Client: The target is a DUF4280 domain-containing protein from Actinomycetes.

Target sequence: MSGNLVNGGTSISCPHGGRVVPASAPSSSGVRADGHPVPTAADVFTVVGCRHTVGGVRHPCATVRWTPARGGVLIDGSPVLLDTTPALCFSAALVPQGPPVVAAGASRGVSSR

Starting binder: QMEFKLKKLLKKMSKKIIRKLLKENGIEADKNRTSKKSLISLILLIHKSKKSQKKFYKKVKKIMKQQ

This is the structural model for those sequences.
Amino acid sequence: MSGNLVNGGTSISCPHGGRVVPASAPSSSGVRADGHPVPTAADVFTVVGCRHTVGGVRHPCATVRWTPARGGVLIDGSPVLLDTTPALCFSAALVPQGPPVVAAGASRGVSSR
Amino acid sequence: QMEFKLKKLLKKMSKKIIRKLLKENGIEADKNRTSKKSLISLILLIHKSKKSQKKFYKKVKKIMKQQ
């Protein structure tokens, strides 16, 4: 699986336009790419501003779970995230609500080399 | 293959030199928090294309000769 490295400047959204952000500053490695911290699958990601409804009832995305491929790049035992890393957004009730959308230009400075 | 040869050369380099090479590519890693194994994995990720990897391999070999 190929892909571009995700960092703190990468634009990630849920399927409903909510913004996907790390819940806290990534603490995993002390690694930065293009001035932004590099998260791993060990970091918690939340969704802010999702306004999804089902039948008029609010069911906003709340969290994202990543499922990195085996054999990926590890930082201190935790896999880095790529824009191609499989993931799902979940409501607060842990109902899967679709994969996050990673913007195409998110990691151009790292991957184009 | 080239990646295996490159990994073997990188294992012989100091963490300081590898961190310098990563910084030239926009990757900054803390001296005390990032293992040499992690640094090597990151630099191989940066140079995953055959073209970039071949160019980087030549650079690494040149650095090793100057030691």

Consultant: All structures and binding effects here come from computation rather than measurement.

Client: What do the binder mutations E28Q and S52N do?

Consultant: Predicted affinity is essentially unchanged. Q28 keeps the hydrogen bond to target R32, which joins two backbones and needs no particular side chain. Loop position 52 goes from no lasting contact to grazing target R113. The starting binder remains the working design.

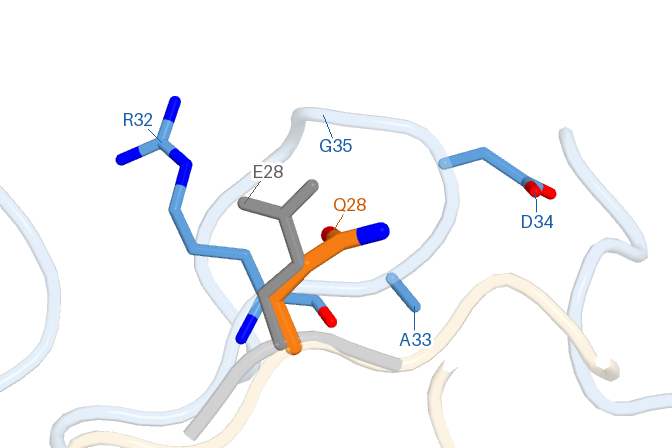
E28Q near target R32, A33 and D34, with the old side chain gray, the new one orange and target residues blue. In every panel, a dashed line is a polar contact in that particular model; only those that persist from model to model count as bonds in the text.

Client: And T34I?

Consultant: Predicted affinity increases. In this loop, threonine brushes target S29, G30 and V31, while isoleucine reaches V31, L74 and I75. The contacts remain light, but a nonpolar side chain probably suits these greasier neighbors. T34I enters the working design.

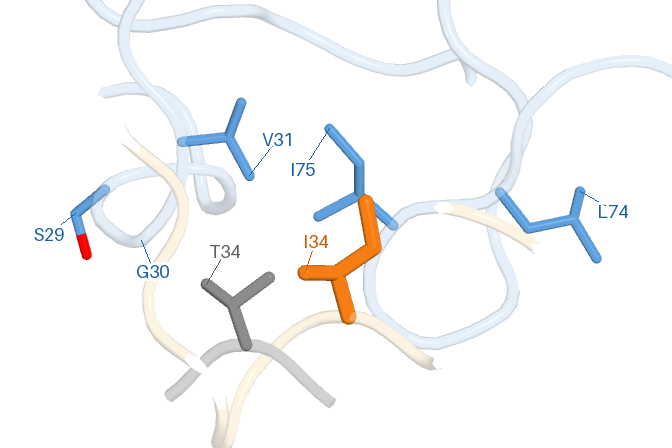
T34I with target S29, G30, V31, L74 and I75.

Client: What about I27L with L42N?

Consultant: Predicted affinity falls sharply, and the binder cannot be placed reliably. I27, in the binder's strand, rested against target A33, and L42, in its third helix, against target V73. A polar asparagine may suit that hydrophobic contact poorly, though either mutation could be responsible.

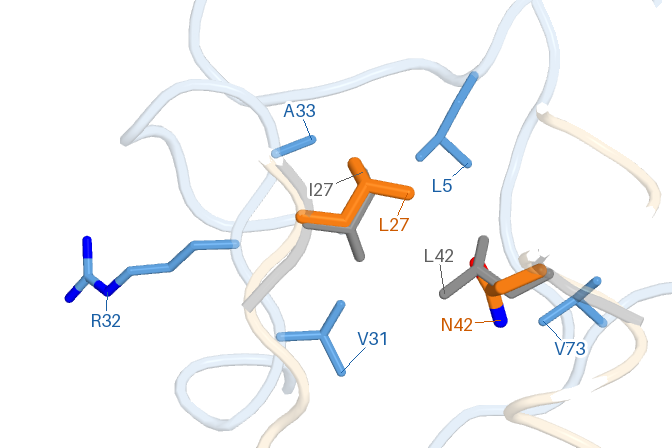
L42N and I27L, overlaid on the earlier pose, near target V31, A33 and V73.

Client: How do E28D and K48Y fare?

Consultant: They are predicted to diminish binding. D28 retains the backbone bond to target R32. In the third helix, K48 hydrogen-bonded to target N4 and the backbone of G3; tyrosine leans on target S2 instead. Losing those bonds may outweigh a new contact between binder I34 and target G30.

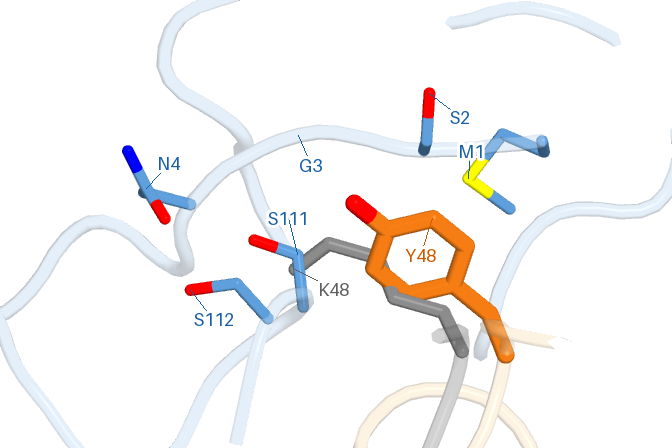
K48Y beside target S2, G3 and N4.

Client: What happens with A29M and R33I?

Consultant: Predicted affinity is lower. Methionine gives strand position 29 firmer contact with target V31. However, loop residue R33 lay against target G30 and formed a salt bridge with target D76, which isoleucine only skims. The lost charge pair is a plausible cause.

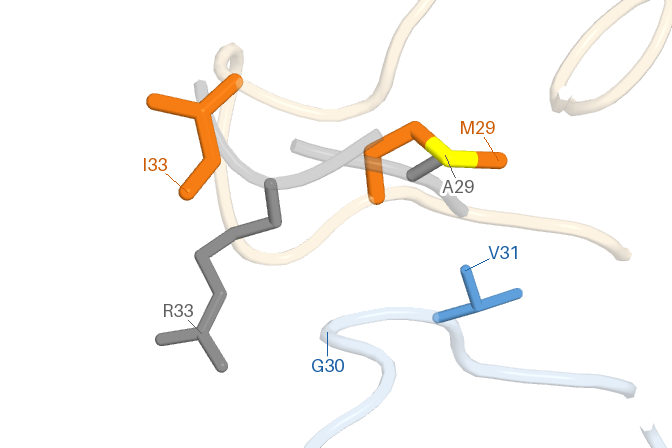
R33I and A29M near target G30 and V31, with the old binder overlaid on the new pose.

Client: And R33K with S38K?

Consultant: Predicted affinity decreases, and the binding arrangement becomes uncertain. Lysine keeps the charge at 33 but may not reproduce arginine's pairing with target D76. It also replaces the small S38, which hydrogen-bonded from the third helix to the backbone of target L74. The two effects cannot be separated.

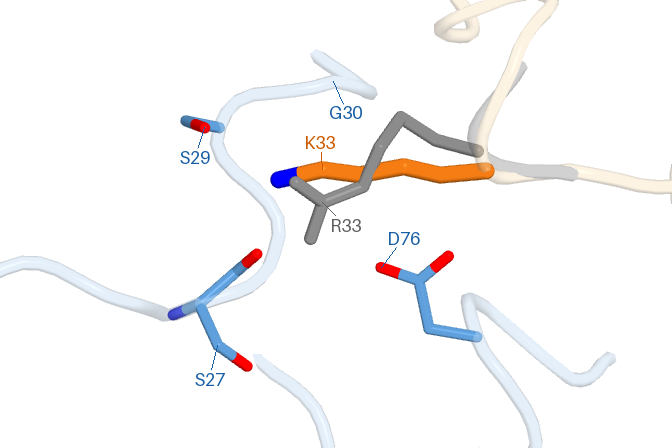
R33K, overlaid on the earlier pose, near target G30 and D76.

Client: What does L42T do alone?

Consultant: It is predicted to diminish binding greatly, leaving no dependable model of the complex. Threonine is shorter and more polar than leucine, so it probably cannot maintain the hydrophobic contact with target V73.

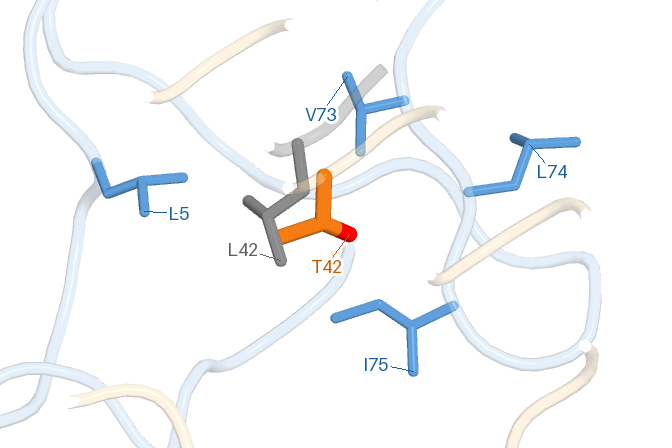
L42T with target L5, V73, L74 and I75.

Client: How about A29K with L42F?

Consultant: Predicted affinity is far lower, with no clear docking position. A29 only brushed target G30 and V31, and lysine brings bulk and charge there. Phenylalanine is hydrophobic, but its ring may not fit where leucine met target V73, so shape could matter too.

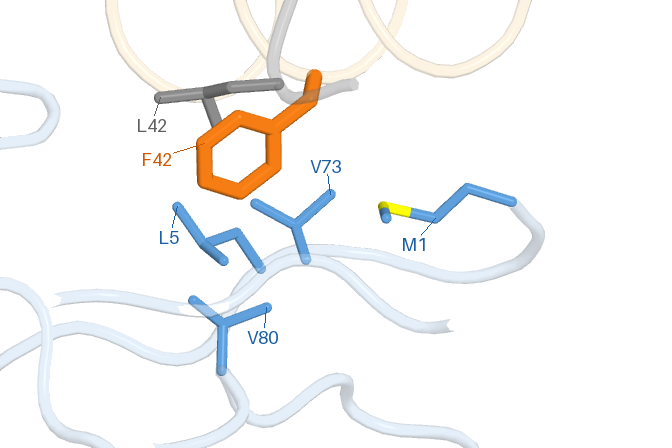
L42F near target L5, V73 and V80.

Client: And I27A with S38A?

Consultant: Predicted affinity decreases steeply, and the binder's placement is unresolved. Alanine removes most of the side chain that met target A33, and at 38 it lacks a hydroxyl to offer the backbone of target L74. Either loss could matter.

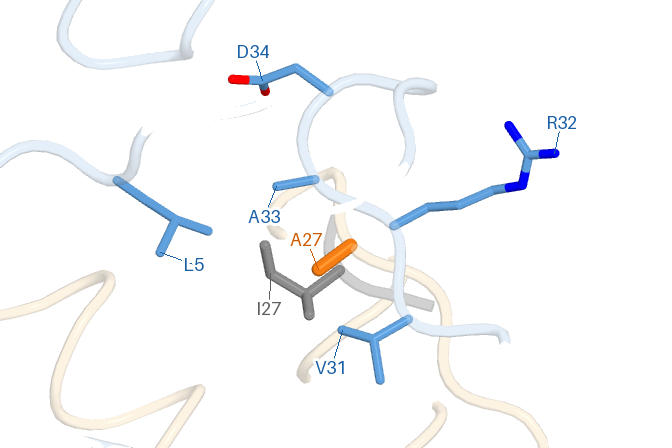
I27A near target V31, R32 and A33.

Client: What comes of I27E and E28H?

Consultant: Predicted affinity goes down. E27 trades a nonpolar contact with target A33 for likely repulsion from target D34, and binder G26 loses its backbone bond to D34. H28 keeps its bond to target R32 and lies against R32 and G30. Binder L42 and I46 gain contacts with target L5 and A33, respectively, apparently without compensating.

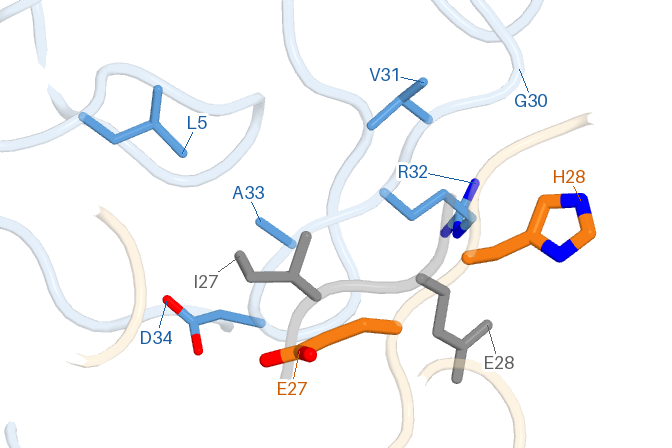
E28H and I27E with target G30, R32, A33 and D34.

Client: What about I34K?

Consultant: Predicted affinity drops a long way, and no trustworthy pose emerges. A charge replaces the isoleucine beside target V31, L74 and I75, which supports the idea that this spot prefers a nonpolar residue.

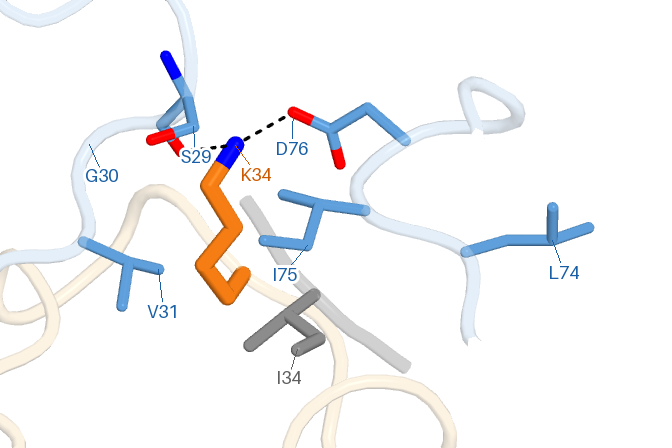
I34K among target V31, L74, I75 and D76.

Client: And E28S with K48E?

Consultant: The pair is predicted to diminish binding. S28 preserves the backbone bond to target R32. E48 loses lysine's hydrogen bonds to target G3 and N4 and merely grazes M1 and S2, perhaps because glutamate cannot act as a donor.

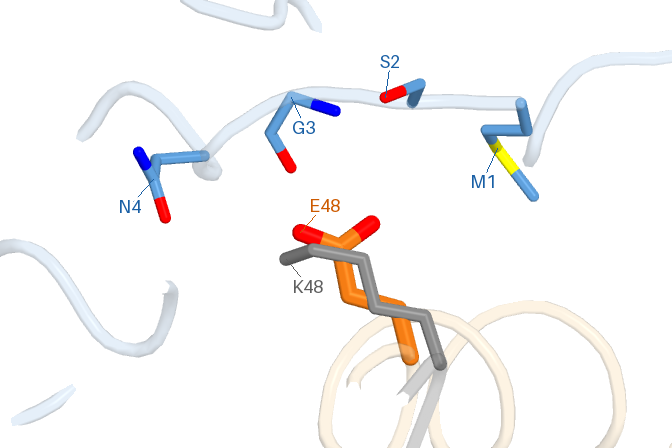
K48E beside target M1, S2, G3 and N4.

Client: How do I27V and S38T fare?

Consultant: They are predicted to boost binding. The smaller V27 swaps firm contact with target A33 for light touches on V31, R32, A33 and V110. T38 keeps the hydrogen bond to target L74's backbone, and binder I34 settles against target G30. Subtly better seating is possible, but neither mutation can be credited alone. Both join the working design.

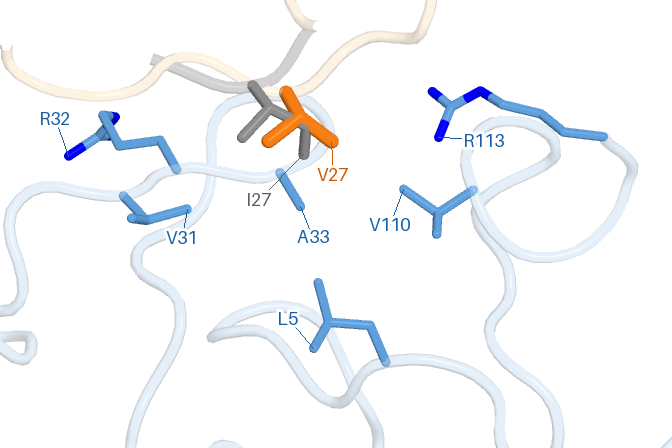
I27V with target V31, R32, A33 and V110.

Client: What about G26D with I34N?

Consultant: Predicted affinity decreases. Loop residue D26 keeps the backbone bond to target D34 but presses a like charge against it. N34 exchanges contact with target G30 and V31 for a hydrogen bond to the backbone of S29, and binder T38 loses its bond to target L74. Both repulsion and lost packing may contribute.

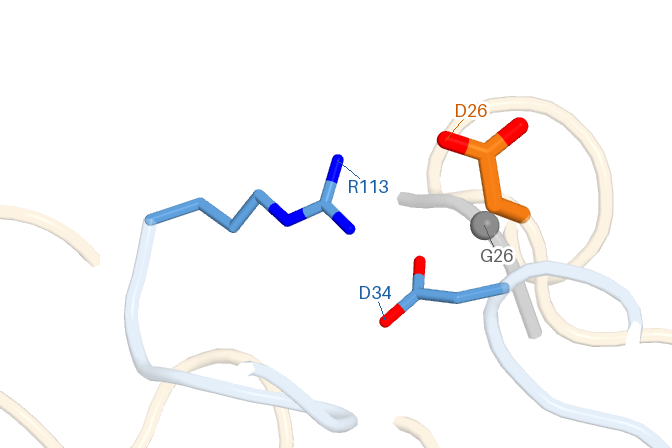
G26D near target D34 and R113.

Client: And F4R with S49K?

Consultant: Predicted affinity is higher. Position 4, in the binder's first helix, makes no lasting target contact with either residue. In the third helix, S49 only skimmed target M1 and R113, whereas the longer lysine lies against target N4 and hydrogen-bonds to it. Binder L45 also gains contact with target L5. K49 is the likelier contributor, though it is not isolated. The working design takes both.

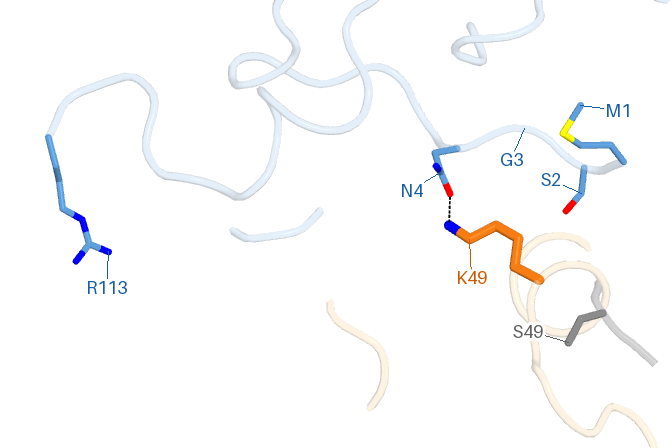
S49K with target M1, N4 and R113.

Client: What do E28D and L42Q do?

Consultant: Predicted affinity is much lower, and the pose becomes unreliable. L42 sat against target V31 and V73, an unpromising place for a polar amide. E28D left the backbone bond to target R32 intact in an earlier variant, so suspicion falls mainly on L42Q.

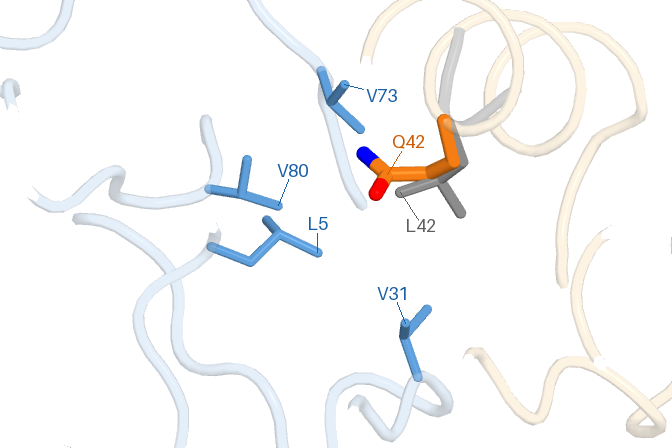
L42Q, overlaid on the earlier pose, near target V31 and V73.

Client: Which design comes out best?

Consultant: The one carrying F4R, I27V, T34I, S38T and S49K. Its predicted affinity is far higher than the starting binder's, and its interface is modelled with confidence.

Final binder: QMERKLKKLLKKMSKKIIRKLLKENGVEADKNRISKKTLISLILLIHKKKKSQKKFYKKVKKIMKQQ

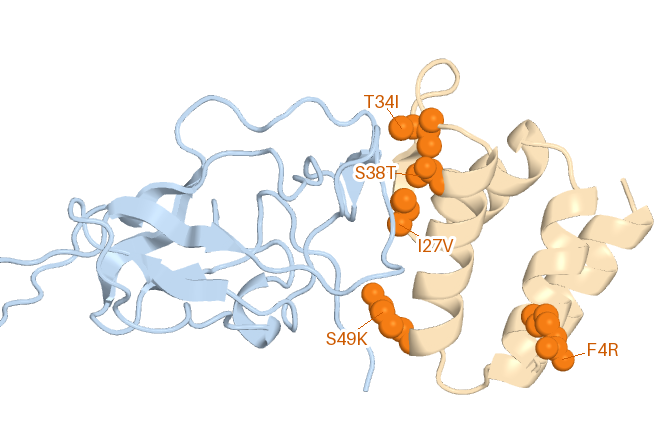
The final complex, with the target pale blue, the binder pale orange and side chains differing from the start as orange spheres.

Client: So what does this target want from a binder?

Consultant: The predictions favor backbone pairing alongside a hydrophobic patch. Binder G26, E28 and D30 make backbone bonds to target D34, R32 and G30. Binder S41, L42 and L45 cover target V73, with L42 also meeting V31, and L45 reaching L5 and L82. Leucine looks especially important at 42, since every variant replacing it has much lower predicted affinity.

Elsewhere on the binder, they favor valine or isoleucine at 27, isoleucine at 34 and a small hydroxyl side chain at 38 for target L74's backbone. Arginine is preferred at 33, where it ends up bonding to target S28's backbone. Lysine at 49 reaches target N4, and lysine at 48 is worth keeping, although its earlier bonds are not evident in the final model. Most of these preferences rest on paired mutations.

The predictions argue against acidic residues at 26 or 27 near target D34, charge at 34, and polar or bulky replacements at 42.